User: How does a nanobody grip a surface where greasy and aromatic side chains lie among acidic ones, along strands whose backbone also needs hydrogen-bond partners? The target is a DUF1508 domain-containing protein from Roseobacteraceae.

Target sequence: MDGAAKVVDSSLSQAVYVDGFVFDVFIYRLDGDATWTLEVVDEVGGAHIWTTDFASDLDALAAAQTAIRKVGPVAFMSDDGEPTAS

Starting nanobody: EVQLVESGGGVVQPGGSLRLSCAASGFAIVISGMEWVRQAPGKGPEWVSSIIGWRGTILYADSVKGRFTISRDNSKNTLYLQMNSLRPEDTALYYCARGEKTDLGISPGSFDYSSQGTLVTVSS

Backbone model:
Amino acid sequence: MDGAAKVVDSSLSQAVYVDGFVFDVFIYRLDGDATWTLEVVDEVGGAHIWTTDFASDLDALAAAQTAIRKVGPVAFMSDDGEPTAS
Amino acid sequence: EVQLVESGGGVVQPGGSLRLSCAASGFAIVISGMEWVRQAPGKGPEWVSSIIGWRGTILYADSVKGRFTISRDNSKNTLYLQMNSLRPEDTALYYCARGEKTDLGISPGSFDYSSQGTLVTVSS
Repeated sequence: MDGAAKVVDSSLSQAVYVDGFVFDVFIYRLDGDATWTLEVVDEVGGAHIWTTDFASDLDALAAAQTAIRKVGPVAFMSDDGEPTAS
Repeated sequence: EVQLVESGGGVVQPGGSLRLSCAASGFAIVISGMEWVRQAPGKGPEWVSSIIGWRGTILYADSVKGRFTISRDNSKNTLYLQMNSLRPEDTALYYCARGEKTDLGISPGSFDYSSQGTLVTVSS
């Protein structure tokens, strides 16, 4: 083992649009893993990563869409722990 | 099992530099949200910096911007914090952490696993 983890990208990784805002959805896994990691980068550069693994990339995509729509895109992009303008 | 083992703490004069390391095992840092947190004597935890996911998005607390640099070496599964221009108020126990699960992703400053911590003392 060369010590570097290989990342496999899902074909479902895509831009998702909600109310005119764009969210880049990245769905990926380590080579050999059975589960997928979900990361969303919003249009202001905030990164949101689920530590919960997903059994399928379809489940991961649905979770991203659900979270953005449930919270609302503006609220999703503004949150605790994001860098704030000081 | 998840383990985080940090090192690199010590005593340094104001204006000095230190580099902290955090070796992770049991998970891959490249697919995680990783952060540094510090706790000064008598105070609560203070989030310092994060590096997040495959894209490697980096965030800093305002108190350390321009002085501290977070980085990682994914091939060694190791997180780093380069601390420059150190001040007495940077004196704290520094530990690395993995972001806590949420149904909305990881928020910086929330974590489910952390290292034990390494003491950084900035004094003359």

Model: It has to cover the nonpolar patches while compensating any polar group it takes out of water. The structures and outcomes discussed here are all model predictions, untested by experiment. Numbering runs sequentially along each chain, without an antibody scheme, and every substitution is in the nanobody. Each mutant is compared with the parent, meaning the best design so far.

User: What does W54Y+L104G do?

Model: The pair is predicted to be neutral, so the parent stays. In CDR2, Trp54 lies against target Val7, Asp9 and Tyr28, with backbone hydrogen bonds to Tyr28 and Glu39. Tyrosine loses the Asp9 contact and the Glu39 bond. In CDR3, Gly104 trades leucine's contact with target Val71 for a backbone hydrogen bond to target His48, and the pose shifts. Losses and gains may cancel.

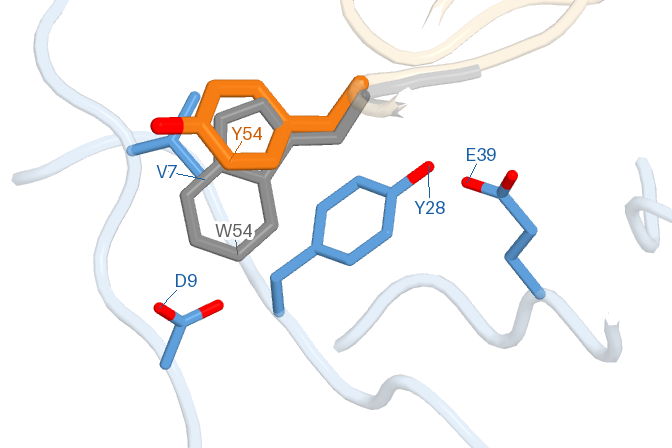
W54Y beside target Val7, Asp9, Tyr28 and Glu39, with the old side chain gray, the new one orange and target residues blue. Throughout, dashed lines are the polar contacts of just the one model drawn; a bond that most other predictions lack is treated as absent in the text.

User: And G53N+D103L?

Model: This mutant ranks far lower. In the parent, Gly53 grazes target Tyr28, Glu39 and Ile49, and Asp103 has a backbone hydrogen bond with target Trp50. The mutant cannot be placed reliably on the target. Asparagine may crowd a space that suits glycine, but either substitution could be responsible.

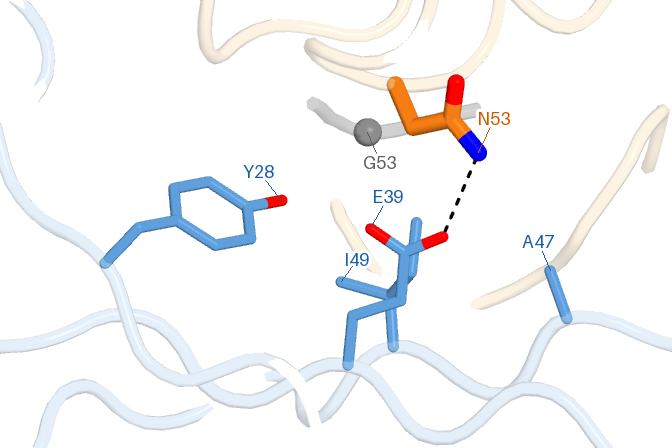
G53N with target Tyr28, Glu39, Ala47 and Ile49.

User: How does R55Q fare?

Model: It is predicted to be beneficial, and the mutant becomes the parent. Arg55 in CDR2 rests against target Phe26 and Glu39, and glutamine keeps those contacts while adding Val41. An acidic neighbor might seem to call for arginine, but the shorter, neutral amide apparently fits this partly nonpolar patch better.

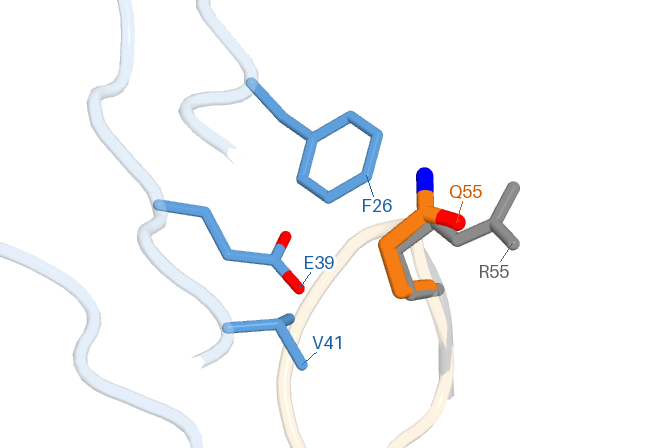
R55Q with target Phe26, Glu39 and Val41.

User: What about W54Y by itself?

Model: It ranks lower. Tyr54 retains the contacts with target Val7 and Tyr28 and the backbone hydrogen bonds, but no longer reaches Asp9. Its single ring probably covers less of the strands than the indole does. The earlier neutral result involved L104G and a different parent, either of which might have masked this cost.

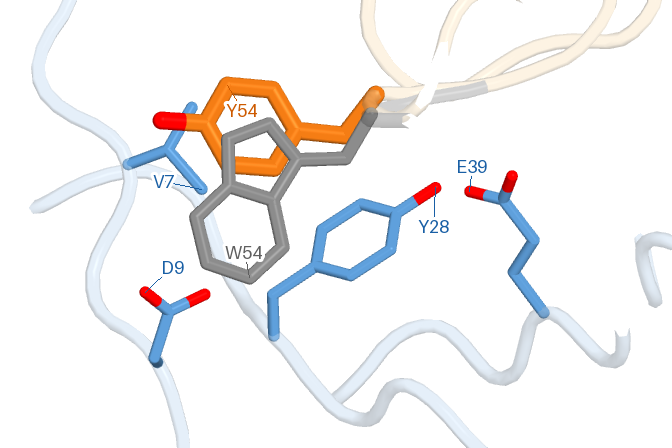
W54Y with target Val7, Asp9, Tyr28 and Glu39.

User: What happens with S107I+S110A?

Model: The ranking is essentially unchanged, and neither substitution is kept. These CDR3 positions make no consistent contact with the target before or after. Elsewhere, binder Ser75 gains a main-chain hydrogen bond with target Gly3, and binder Ile106 meets target Thr51, without any evident net benefit.

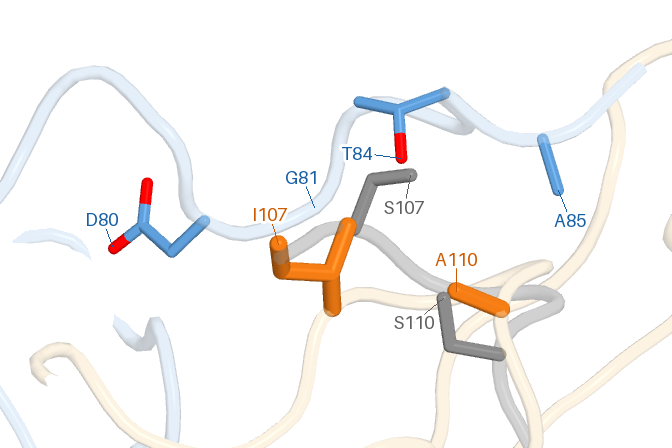
S107I+S110A with target Asp80, Gly81, Thr84 and Ala85.

User: And S110A alone?

Model: It is predicted to be neutral too, leaving the parent as it is. Neither serine nor alanine engages the target steadily here, which suggests that the hydroxyl contributes little to the interface.

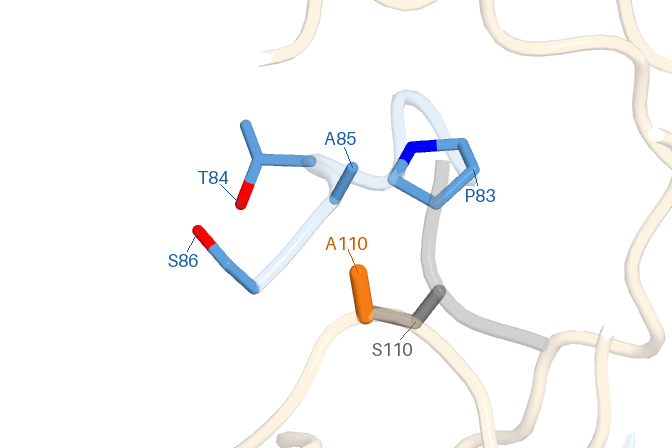
S110A with target Pro83, Thr84, Ala85 and Ser86.

User: What does W54R do?

Model: This mutant is expected to be a weaker binder. Arg54 forms a salt bridge with target Asp9 and keeps the Val7 and Tyr28 contacts and the backbone hydrogen bonds. Binder Lys101 also gains a backbone hydrogen bond with target Thr51, but binder Gln55 loses its packing against target Glu39 and Val41. The charge pair seemingly cannot repay the loss of a broad ring and the disturbance next door.

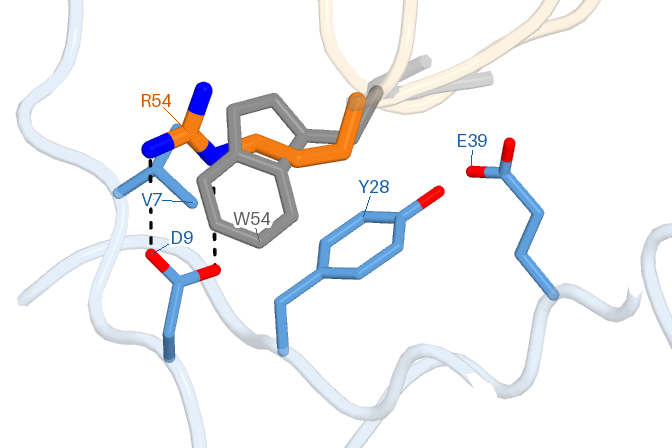
W54R with target Val7, Asp9, Tyr28 and Glu39.

User: How about I52L+G105Y?

Model: It ranks higher, and both substitutions are carried forward. Where Gly105 in CDR3 has no lasting contact, tyrosine lies against target His48, Ile49 and Trp50. In CDR2, Ile52 sits against target Ala47 and Ile49, whereas leucine only skims them and Glu39.

The pose shifts as well. Binder Trp54 reaches target Phe26, binder Asp103 and Leu104 gain backbone hydrogen bonds with target Thr51, and Leu104 leaves target Val71. The new ring is a plausible source of the gain, though this pair does not separate the two effects.

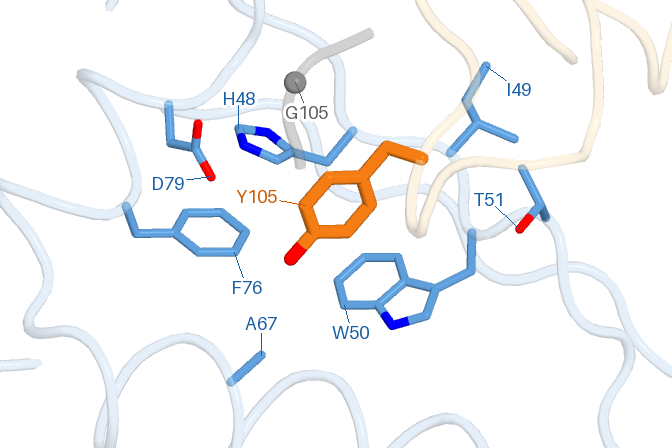
G105Y, with the old binder laid onto the new pose, among target residues including His48, Ile49, Trp50 and Thr51.

User: What does S107I do on this parent?

Model: It is predicted to be deleterious. Neither serine nor isoleucine at 107 holds a steady contact with the target, so the contacts do not explain the drop.

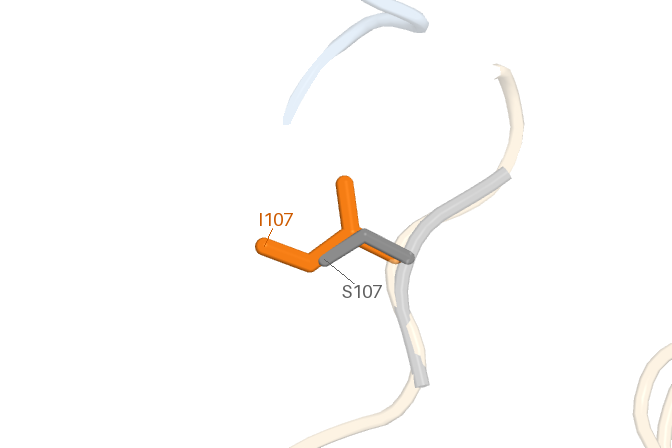
S107I, with no target residue near enough to draw.

User: And W54L?

Model: The mutant ranks far lower. Leucine preserves the backbone hydrogen bonds and still touches target Val7 and Tyr28, but gives up Asp9 and Phe26. Being hydrophobic appears insufficient here, probably because it takes a wide, flat side chain to span this patch.

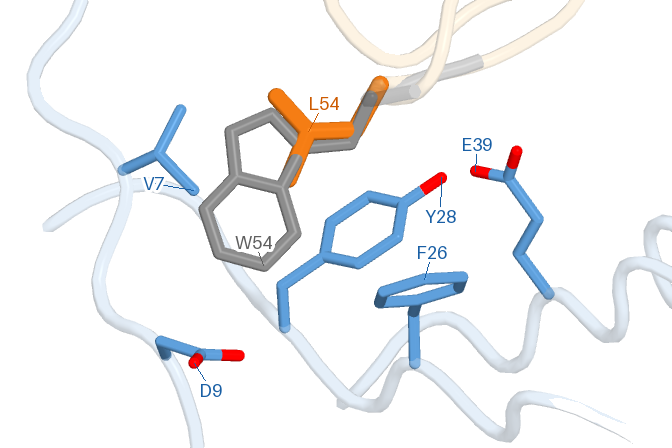
W54L with target Val7, Asp9, Phe26, Tyr28 and Glu39.

User: What is the prediction for Q55W?

Model: A much weaker binder is expected. Like glutamine, Trp55 contacts target Phe26 and Val41 and has a backbone hydrogen bond with Glu39, but it no longer nestles against that glutamate. A slim, flexible polar side chain may suit this mixed surface better than a rigid, bulky one.

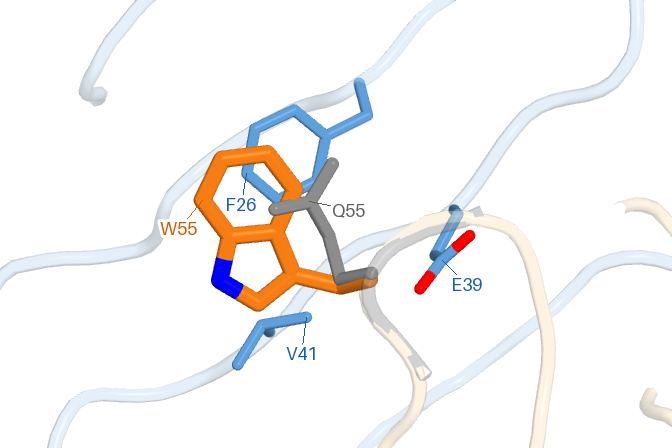
Q55W with target Phe26, Glu39 and Val41.

User: How does Y105D compare with the parent?

Model: It ranks far below it. Aspartate abandons target His48, Ile49 and Trp50 and merely brushes Pro83. The pose shifts, and although binder Leu52 gains contact with target Ala47, the backbone hydrogen bonds from binder Leu104 to target Thr51 and from binder Ile106 to target Ile49 disappear. A small, charged group is probably a poor replacement for a ring that helps hold the loop against the target.

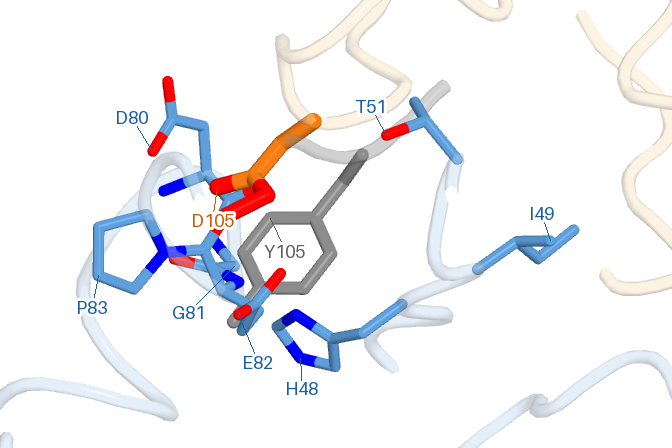
Y105D with target His48, Ile49, Thr51 and the stretch from Asp80 to Pro83.

User: What about W54Y+Y105R?

Model: Together they are predicted to be strongly deleterious. Tyr54 loses target Asp9 and Phe26, while Arg105 leaves target His48, Ile49 and Trp50 for a salt bridge with Asp79. Binder Leu104 picks up target Trp50 but loses its hydrogen bonding to Thr51. The cost cannot be divided between the substitutions, but again a new salt bridge fails to make up for lost aromatic contacts.

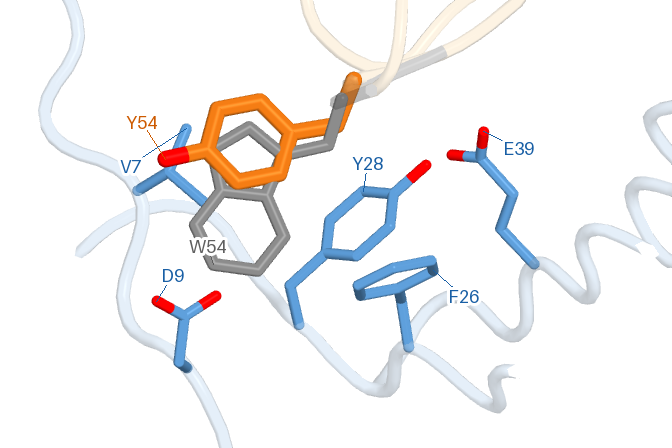
W54Y with target Val7, Asp9, Phe26, Tyr28 and Glu39.

User: And D103G?

Model: This mutant is expected to be a stronger binder and becomes the parent. Position 103 in CDR3 has a backbone hydrogen bond with target Thr51 either way, so the contacts do not account for the gain. Glycine might ease the loop's turn, or it might help to remove a negative charge facing an acidic protein.

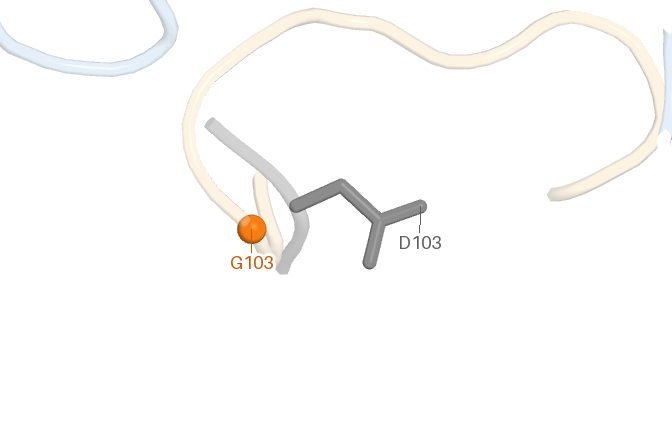
D103G, with no target residue close enough to show.

User: What does G56F do?

Model: It ranks far lower. Gly56 in CDR2 lightly touches target Glu39, and phenylalanine finds no stable partner. That small change in contacts hardly explains the result. The loop may need a backbone shape that glycine adopts more easily.

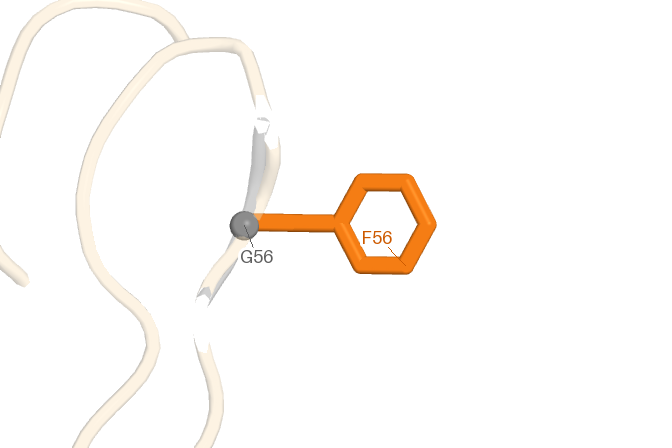
G56F, with no target residue within drawing distance.

User: How does Q55P+Y105I fare?

Model: It is predicted to be highly deleterious. No dependable pose emerges, so there is no telling what becomes of the parent's contacts with target Phe26, Glu39 and Val41, or with His48, Ile49 and Trp50. Proline restricts the backbone and removes its amide hydrogen, and isoleucine lacks an aromatic face. Either could matter.

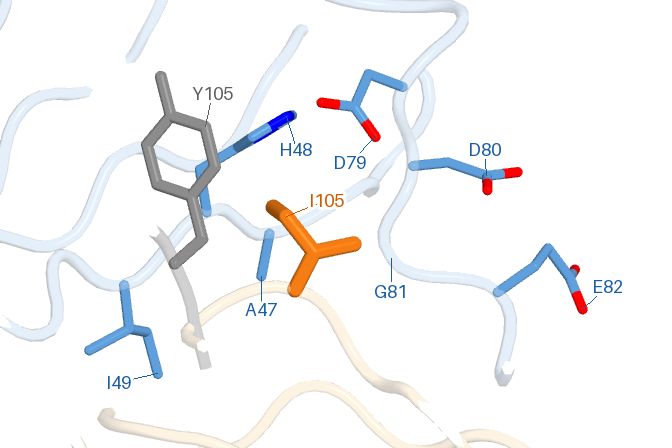
Y105I, with the mutant laid onto the parent's pose, near target residues including Ala47, His48, Ile49 and Asp79.

User: And Y105S?

Model: The expectation is a far weaker binder. Serine retains target His48 but loses Ile49 and Trp50. Binder Leu104 comes to touch target Trp50, yet the backbone hydrogen bonds of binder Leu104 and Ile106 with target Thr51 and Ile49 vanish, as they do with aspartate. Since serine is uncharged, the missing ring is the likelier common cause.

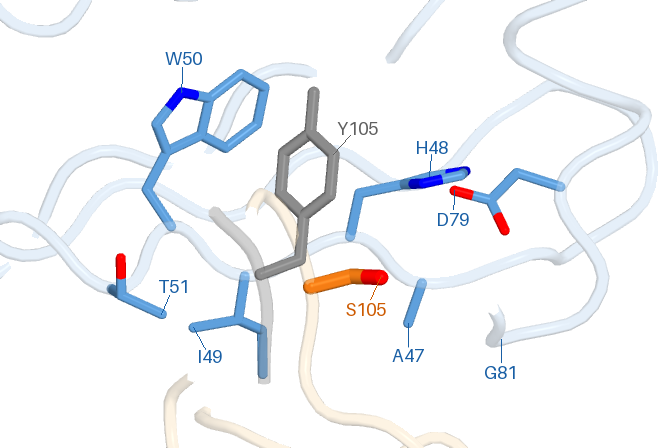
Y105S with target residues including His48, Ile49, Trp50 and Thr51.

User: Which design ranks highest overall?

Model: The one carrying I52L+R55Q+D103G+G105Y. It ranks far higher than the start, and its interface is predicted with confidence.

Its sequence: EVQLVESGGGVVQPGGSLRLSCAASGFAIVISGMEWVRQAPGKGPEWVSSILGWQGTILYADSVKGRFTISRDNSKNTLYLQMNSLRPEDTALYYCARGEKTGLYISPGSFDYSSQGTLVTVSS

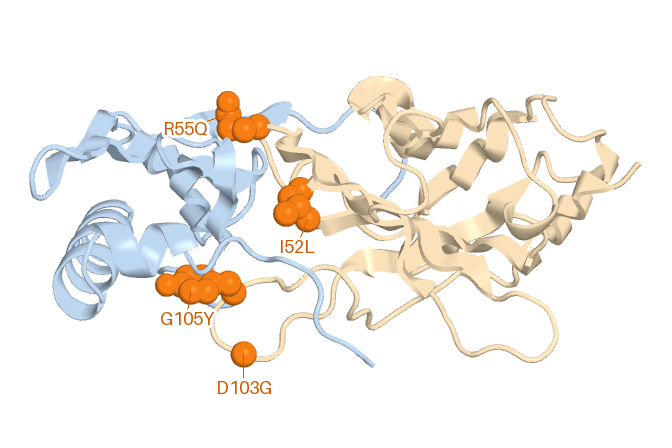
The whole final complex, with the target pale blue, the binder pale orange and the side chains that differ from the start as orange spheres.

User: So what does this target want from a binder?

Model: The predictions favor two aromatic anchors. Binder Trp54 spans target Val7, Asp9, Phe26 and Tyr28, while binder Tyr105 covers target His48, Ile49 and Trp50. At binder position 55, they favor slender, neutral glutamine against target Phe26, Glu39 and Val41.

Backbone hydrogen bonds support these anchors, joining binder Trp54 and Gln55 to target Glu39, binder Gly103 and Leu104 to target Thr51, and binder Ile106 to target Ile49. In CDR1, nonpolar Ala28, Val30 and Ile31 cover target Val7, Tyr28 and Leu30, although no mutant probes them.

Within the binder, glycine is preferred to aspartate at 103 and to phenylalanine at 56, and is possibly worth keeping at 53. Serine is the safer choice at 107, while 110 tolerates alanine. The predictions argue against putting a bulky ring at 55, shrinking either anchor, or trading an anchor's aromatic surface for a salt bridge, however inviting the target's acidic residues look.